Student: What is the target here, and where does the binder sit on it?

Tutor: It is a fungal rhamnose mutarotase, an enzyme that interconverts the two ring forms of the sugar L-rhamnose. The site lies mainly on two target helices, one running from Pro15 to Ala26 and the other from Glu78 to Met89, with Ala27 and Trp29 in a nearby loop. Nonpolar surface from Ala20, Cys24, Trp29, Trp82, Met85 and Met89 sits among charged residues: Asp23, Glu78, Arg81 and Glu84.

Student: Here are the sequences I have.
Target: MPETRRIGQIIRLKPECLQAYKDCHAAAWPAVLKQIKDCNISDYSIYFDDRSYTLFATMKWTGTDFEADMESMKANPEVRRWWEMTDSMQETLVDGSTGSTDSKGWWKDLEEVFRCE
Starting binder, 76 residues: MKEEFIRLIKALAEAIVKGDEKSASRYFRALFRNMENFDEEEYRYFIKVFRKVLKILRARMKKDRRDRRFFGDDDQ

Modelled complex:
């Protein structure tokens, strides 16, 4: 049976990059959107807080092998090109991470403290 | 490199130099929309230009902050 996992993550946005960040997501690549869907990710939203310059991501994962899906994401050349661009606009909260393909992670994972089905 | 790509890069650069943020946003969106179709040379060139643009914007933000908070000569 598919698992359901809800993911919440944060990262900082470089202040000079706000408009470029919005512009690239207004023009998100179909190949990246397809990979997200193929990796069983849905309900993907990114929110922005203009006081702390924090990006908040939420998503649902409904696959059967989370690690395999994440490895497929990292292996996709179009996703890697996308991340090279978006990583350059962000400041990670994950010590020592070099980017979205780093095994340490790039966005900081948050603890889920409440869910209402 | 394709003529349309070069045209968009030049237009973006001009908009950035002039401080025309609305035009710069339009040209960025056009370039971002076309990035799936960039060959490797176009992709690398765009990333180089993109980094330079961000550096310019960062420097302008730092200057604006200094001008608001800076103690200097009495010429206000």
């Amino acid at each position: 049976m598919p698992e359901t996992r809800r993911i919440g993550q944060i990262i900082r946005l470089k202040p000079e990059c706000l408009q470029a960040y919005k512009d690239c997501h207004a023009a998100a690549w179909p190949a990246v959107l397809k990979q997200i869907k193929d990796c069983n990710i849905s309900d993907y939203s990114i929110y922005f807080d203009d006081r702390s310059y924090t990006l908040f991501a939420t998503m649902k994962w409904t696959g059967t092998d989370f690690e395999a899906d994440m490895e497929s994401m990292k292996a996709n050349p179009e996703v890697r090109r996308w991340w090279e661009m978006t990583d350059s606009m962000q400041e990670t909260l994950v010590d020592g991470s070099t980017g979205s393909t780093d095994s340490k992670g790039w966005w900081k994972d948050l603890e889920e403290v409440f869910r209402c089905e | 490199m394709k003529e349309e790509f070069i045209r968009l890069i030049k237009a973006l650069a001009e908009a950035i130099v002039k401080g025309d943020e609305k035009s710069a946003s339009r040209y960025f969106r056009a370039l971002f929309r076309n990035m799936e179709n960039f060959d490797e040379e176009e992709y690398r060139y765009f990333i180089k230009v993109f980094r330079k643009v961000l550096k310019i914007l960062r420097a302008r933000m730092k200057k604006d902050r200094r001008d608001r908070r800076f103690f200097g000569d009495d010429d206000q």

Tutor: The binder meets the target with its helices 2 and 3. Keep in mind that every structure and every outcome we discuss is computed by a prediction model; no assay has measured any of it.

Student: Let's take the rounds in order, each judged against the working design. First is Phe38Met, in the loop between helices 2 and 3. Is binding to the target preserved?

Tutor: Yes, it is predicted to be essentially preserved, and the working design stays as it was. Phe38 makes only slight contact with the target's Arg81. Met38 gives that arginine a hydrogen bond from its backbone. The side chain itself probably matters little here.

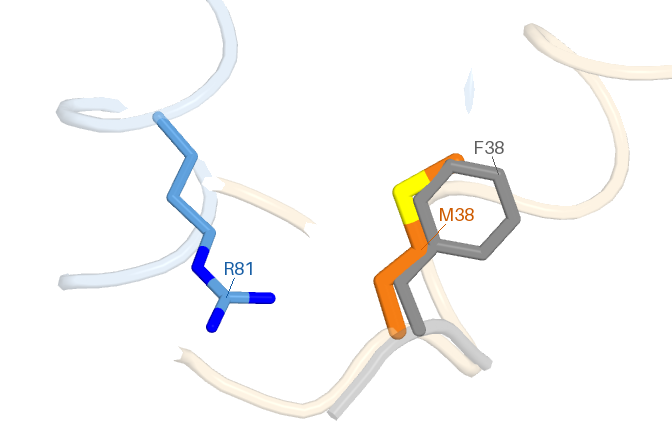
Binder replacement Phe38Met beside the target's Arg81, with the old side chain in gray, the new one in orange and target residues in blue. Here and below, any dashes link polar atoms that lie close in one sampled model; the text goes by what most predictions agree on, which may be fewer bonds.

Student: Next is Phe50Tyr, in helix 3. Does it reduce the binder's affinity for the target?

Tutor: No, the prediction leaves affinity about as it is, so Phe50 stays. Phe50 rests on the target's Ala20 and Met89; Tyr50 touches Met85 and Met89 instead. Elsewhere, the binder's Phe28 gains contacts with Ala20, Cys24 and Met85, while Phe32 loses Asp23 and Tyr43 loses a hydrogen bond to Arg81's backbone. Tyrosine keeps the aromatic ring, which may be what counts.

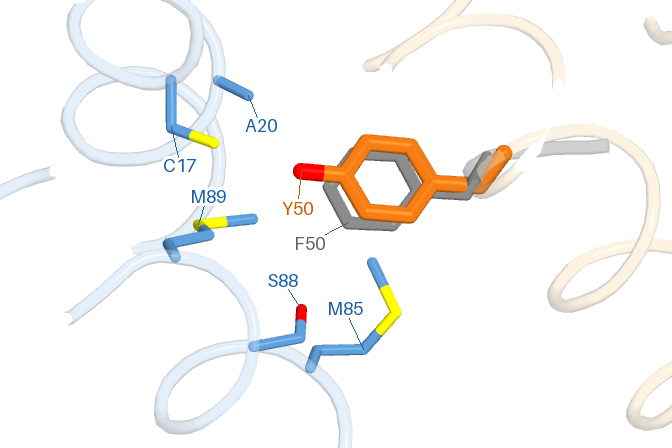
Binder replacement Phe50Tyr, shown with the target's Ala20, Met85 and Met89.

Student: Now Glu36Pro, near the end of helix 2. Does it push affinity up or down?

Tutor: Up, and by a large margin in the prediction. Pro36 is carried forward into the working design. Glu36 lies against the target's Trp29 and its side chain hydrogen-bonds to the backbone of Ala31. Pro36 gives up that bond, keeps Trp29 and adds contact with Glu78. My inference is that a compact, nonpolar ring suits Trp29. The binder's Phe28 also gains Ala20, Cys24 and Met85, but the same shift came with Phe50Tyr and no gain, so it can't be the whole explanation.

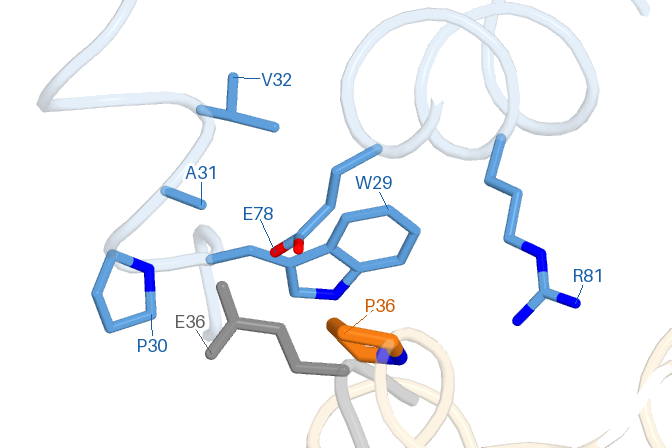
Binder replacement Glu36Pro, shown with the target's Trp29, Ala31 and Glu78.

Student: With Pro36 in place, choose one label for Arg65Val, late in helix 3: beneficial, detrimental or neutral.

Tutor: Neutral, by prediction, and it is not carried forward. Neither Arg65 nor Val65 holds any lasting contact with the target, so little change is to be expected.

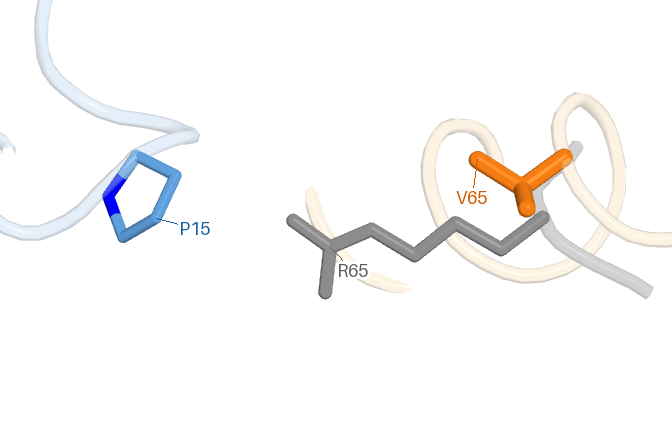
Binder replacement Arg65Val, shown with the target's Pro15.

Student: Then a pair, Phe32Tyr + Tyr43Asn, one replacement in each of the two helices. Does this variant gain or lose affinity compared with the working design?

Tutor: It loses affinity, heavily, in the prediction, and both replacements are dropped. Tyr32 keeps Phe32's contacts with the target's Cys24, Trp29, Trp82 and Met85, and adds Ala27 along with side-chain hydrogen bonds to the backbones of Cys24 and Ala27. Asn43 keeps Arg81 and the hydrogen bond to Glu84, but no longer packs against Glu84. Around them, the binder's Phe46 loses Met85 and Phe50 loses Ala20. Asparagine lacks tyrosine's broad ring, which may hurt, but the pair can't tell us which replacement is responsible.

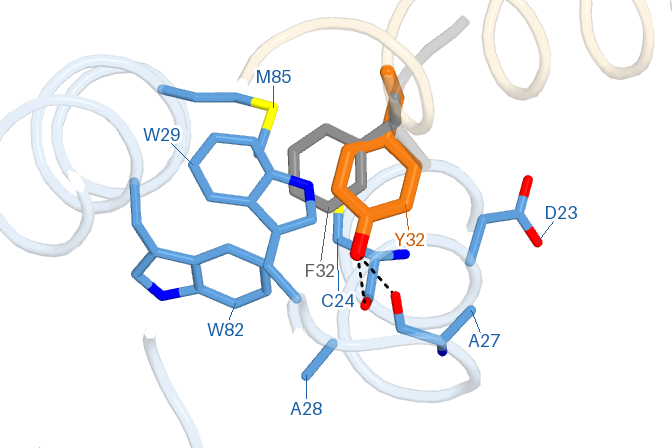
Binder replacement Phe32Tyr from the pair, shown with the target's Cys24, Ala27, Trp29, Trp82 and Met85.

Student: What about Tyr43Phe by itself? Is binding preserved?

Tutor: Essentially preserved, according to the prediction, and Tyr43 remains. Phe43 still covers the target's Arg81 and Glu84 but loses the hydrogen bond to Glu84. The binder's Arg58 also drops its salt bridge with Glu16. The aromatic ring seems to matter more at this position than the hydroxyl.

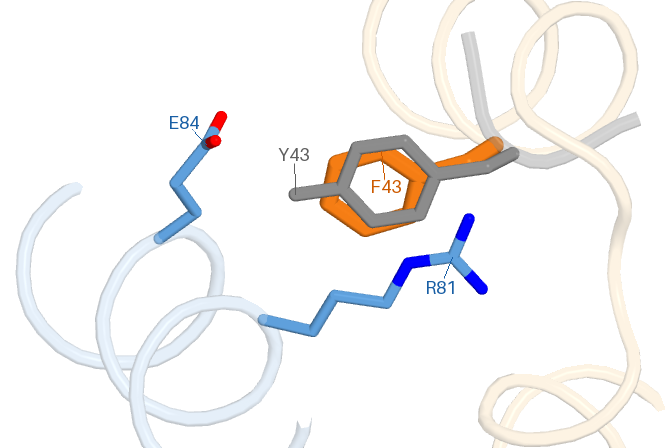
Binder replacement Tyr43Phe, shown with the target's Arg81 and Glu84.

Student: And Phe32Tyr alone: does it reduce affinity?

Tutor: Yes, it is predicted to, plainly though less drastically than the earlier pair, so Phe32 stays. Tyr32 again gains side-chain hydrogen bonds to the backbones of the target's Cys24 and Ala27, yet here its own backbone loses the one to Trp29. Nearby, the binder's Ser25 lets go of Asp23, Phe28 of Met85, and Met35's backbone of Arg81. Tyrosine is larger than phenylalanine, and the extra size may disturb these neighbors.

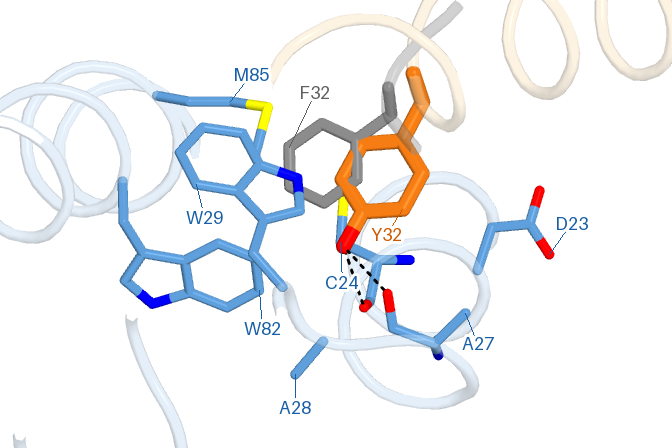
Binder replacement Phe32Tyr on its own, shown with the target's Cys24, Ala27, Trp29, Trp82 and Met85.

Student: Phe50Tyr comes round again, this time with Pro36 present. Up or down?

Tutor: Neither direction, the prediction says, and Phe50 is kept. Both side chains touch the target's Ala20, Met85 and Met89. As before, one aromatic ring appears to stand in for the other.

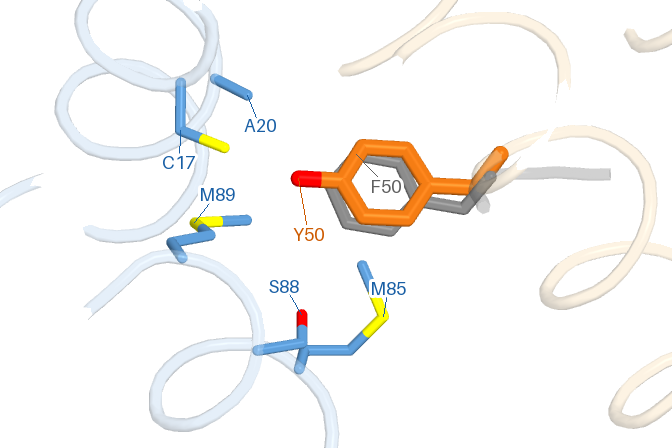
Binder replacement Phe50Tyr in the Pro36 background, shown with the target's Ala20, Met85 and Met89.

Student: Another pair: Pro36His + Tyr43Ile. Beneficial, detrimental or neutral?

Tutor: Detrimental, to a plain degree, in the prediction; neither is carried forward. His36 keeps the target's Trp29 and gains a backbone hydrogen bond to Arg81, but loses Glu78. Ile43 keeps Arg81 and loses both its packing and its hydrogen bond with Glu84. Isoleucine has no aromatic ring to spread over that charged pair, which may contribute, though the two effects can't be separated.

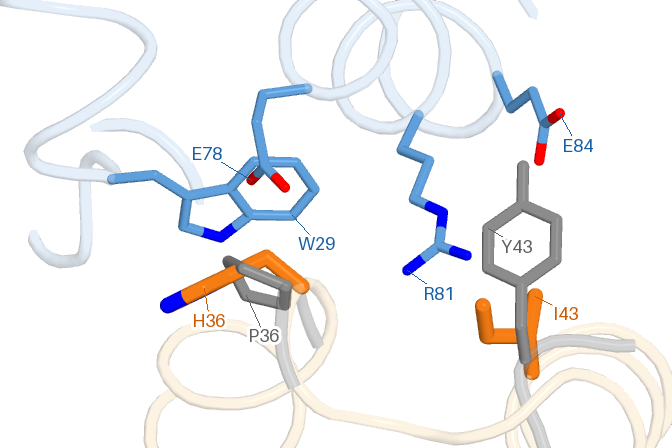
Binder replacements Pro36His and Tyr43Ile, shown with the target's Trp29, Glu78, Arg81 and Glu84.

Student: Next, Phe28Val + Phe32Tyr, both in helix 2. Does the variant gain or lose affinity?

Tutor: It loses a great deal of predicted affinity, and the working design is unchanged. Phe28 touches the target's Ala20, Asp23, Cys24 and Met85; Val28 keeps no lasting contact with any of them. Tyr32 loses Trp29 and Trp82 as packing partners, though its backbone still bonds to Trp29. Since Phe32Tyr alone costs less, valine's small size may add to the damage, but Phe28Val is never tried alone.

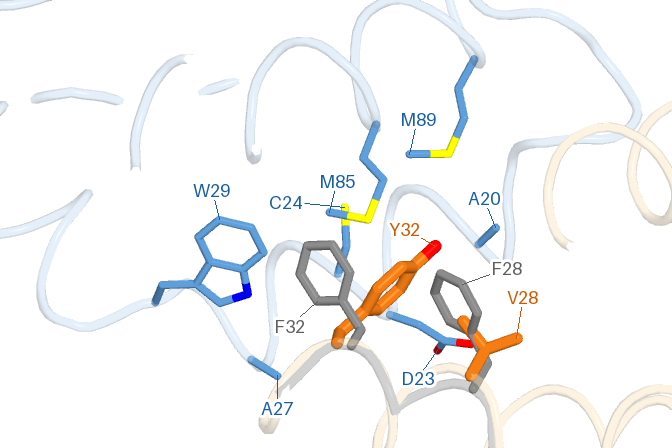
Binder replacements Phe28Val and Phe32Tyr, shown with the target's Ala20, Asp23, Cys24, Trp29 and Met85.

Student: Arg33Gln + Pro36Glu, also in helix 2. Is binding preserved?

Tutor: No, it's predicted to be greatly reduced, and both are set aside. Arg33 only grazes the target's Ala27 and Trp29, and Gln33 still meets Ala27. Glu36 regains its hydrogen bond to Ala31's backbone but sits close to Glu78, another negative charge. Repulsion there is a likely part of the cost. The binder's Phe28 also loses Ala20, Asp23 and Cys24. The glutamine's share is unknown.

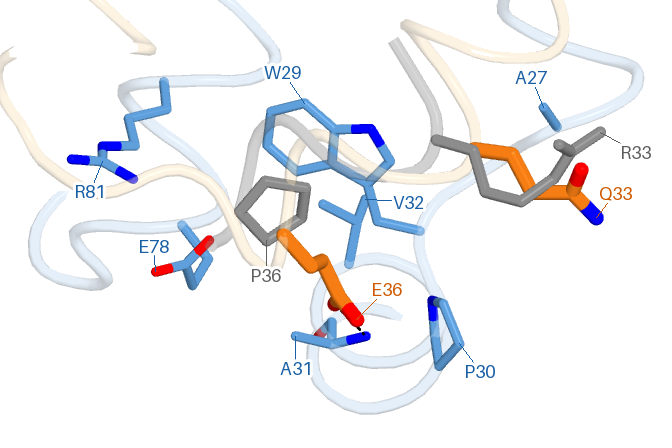
Binder replacements Arg33Gln and Pro36Glu, shown with the target's Ala27, Trp29, Ala31 and Glu78.

Student: Does Arg51Asn, in helix 3, reduce affinity?

Tutor: No, the prediction leaves it about the same, and Arg51 stays. Arg51 forms a salt bridge with the target's Glu84, while Asn51 has no lasting contact. That salt bridge seems to contribute little overall.

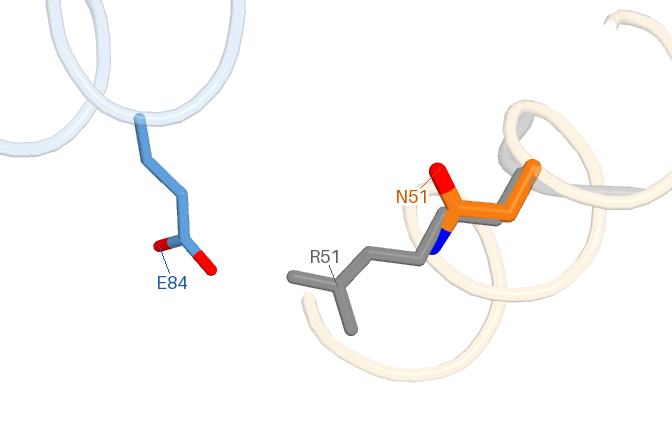
Binder replacement Arg51Asn, shown with the target's Glu84.

Student: Back to position 32 with Phe32His. Up or down?

Tutor: Neither, as far as the prediction can tell, so Phe32 is kept. His32 hydrogen-bonds through its side chain to the backbones of the target's Cys24 and Ala27, keeps its own backbone bond to Trp29, and still packs against Cys24, Trp29 and Trp82. It loses Met85. Histidine is smaller than tyrosine, which may be why it is better tolerated.

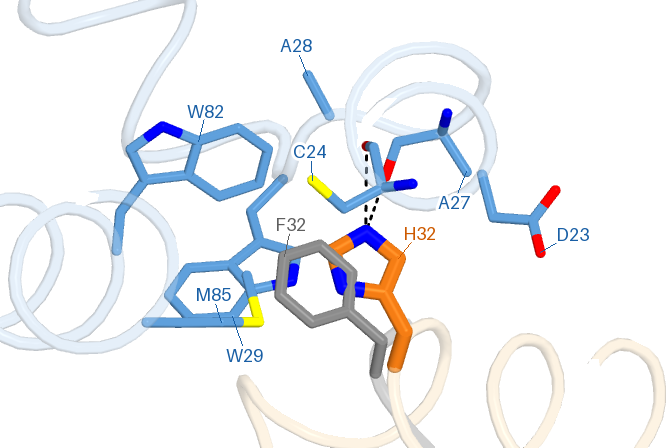
Binder replacement Phe32His, shown with the target's Cys24, Ala27, Trp29, Trp82 and Met85.

Student: One label for Met35Phe, in helix 2?

Tutor: Detrimental, and strongly so in the prediction; Met35 stays. Met35 packs against the target's Trp29 and Met85, and its backbone bonds to Arg81. Phe35 keeps only Trp29. Methionine's flexible chain may fit between those residues better than a stiff ring.

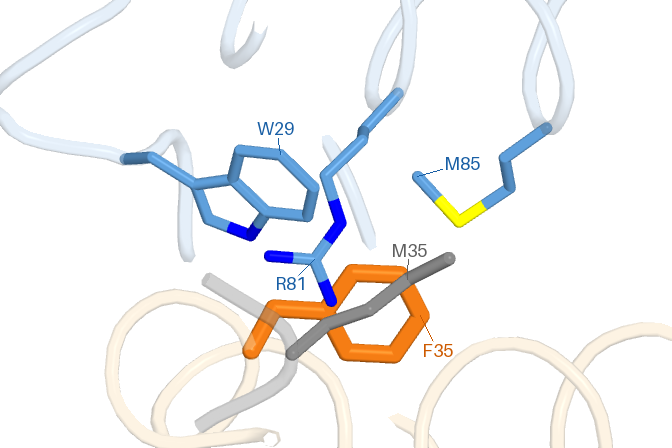
Binder replacement Met35Phe, shown with the target's Trp29, Arg81 and Met85.

Student: And Pro36Ala: does it gain or lose affinity?

Tutor: It loses affinity, by a large predicted margin, so Pro36 stays. Ala36 still touches the target's Trp29 but not Glu78, and the binder's Phe28 loses Ala20, Cys24 and Met85. Alanine has no charge to repel Glu78, so avoiding a negative charge is not enough; its small size may leave too little contact.

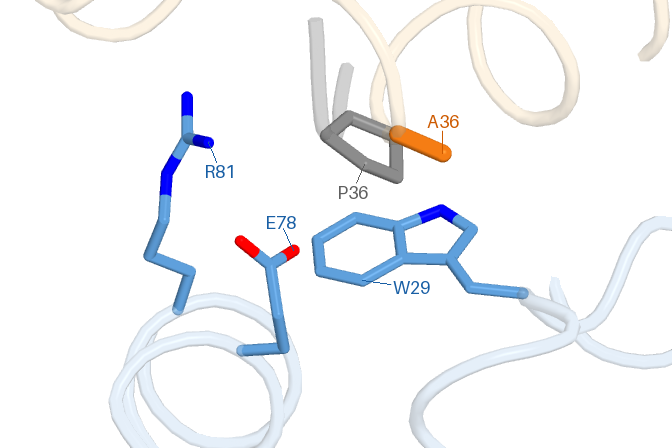
Binder replacement Pro36Ala, shown with the target's Trp29, Glu78 and Arg81.

Student: Now Ile47His + Arg58Lys, both in helix 3. Is binding preserved?

Tutor: Preserved and improved, by a plain margin in the prediction, and both are carried forward. His47 touches the same target residues as Ile47, Glu84 and Met85. Lys58 still packs against Glu16 but loses Arg58's salt bridge. These contacts don't explain the gain. A polar histidine may suit Glu84, but the pair gives neither replacement sole credit.

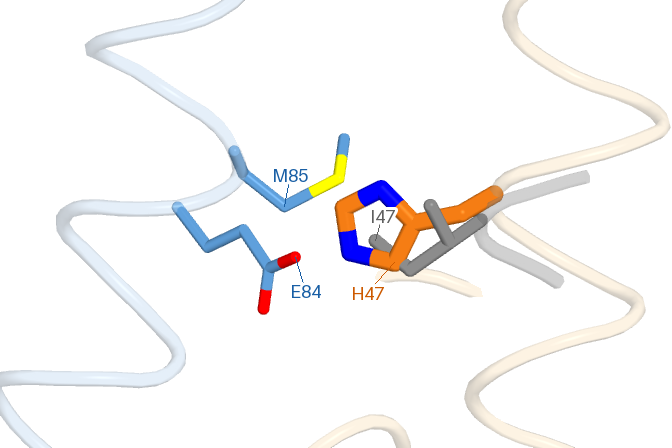
Binder replacement Ile47His from the pair, shown with the target's Glu84 and Met85.

Student: So where does the working design end up?

Tutor: The overall best is the starting binder with Glu36Pro, Ile47His and Arg58Lys, predicted to bind far better than the start.
Final binder: MKEEFIRLIKALAEAIVKGDEKSASRYFRALFRNMPNFDEEEYRYFHKVFRKVLKILKARMKKDRRDRRFFGDDDQ

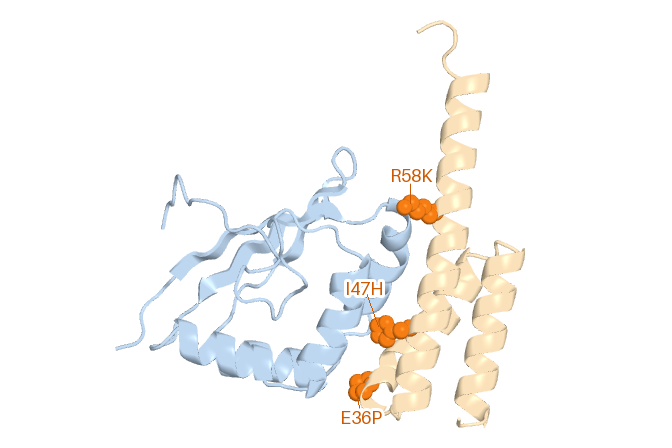
The whole final complex, with the target in pale blue, the binder in pale orange and the side chains that differ from the start as orange spheres.

Student: What, then, does this target want from a binder?

Tutor: The predictions favor a nonpolar core from helix 2, backed by aromatic rings on helix 3. Position 36 is the most telling: proline against the target's Trp29 and Glu78 is favored, while alanine does badly alone, and glutamate and histidine do badly in pairs. Position 35 favors flexible methionine over phenylalanine. Position 32 accepts phenylalanine or histidine, but tyrosine is best avoided. Phenylalanine at 28 covers Ala20, Asp23, Cys24 and Met85; valine looks risky, though it was tried only alongside Phe32Tyr.

On helix 3, positions 43 and 50 each accept phenylalanine or tyrosine. Asparagine and isoleucine at 43 appear only in losing pairs, so the case against them is suggestive. His47 and Lys58 are favored together, with their separate shares unresolved. Positions 38, 51 and 65 tolerate the replacements tried, so they look like poor places to seek large gains. Above all, an added hydrogen bond is no guarantee: Tyr32 and Glu36 both make them, and both are predicted to fare worse than what they replace.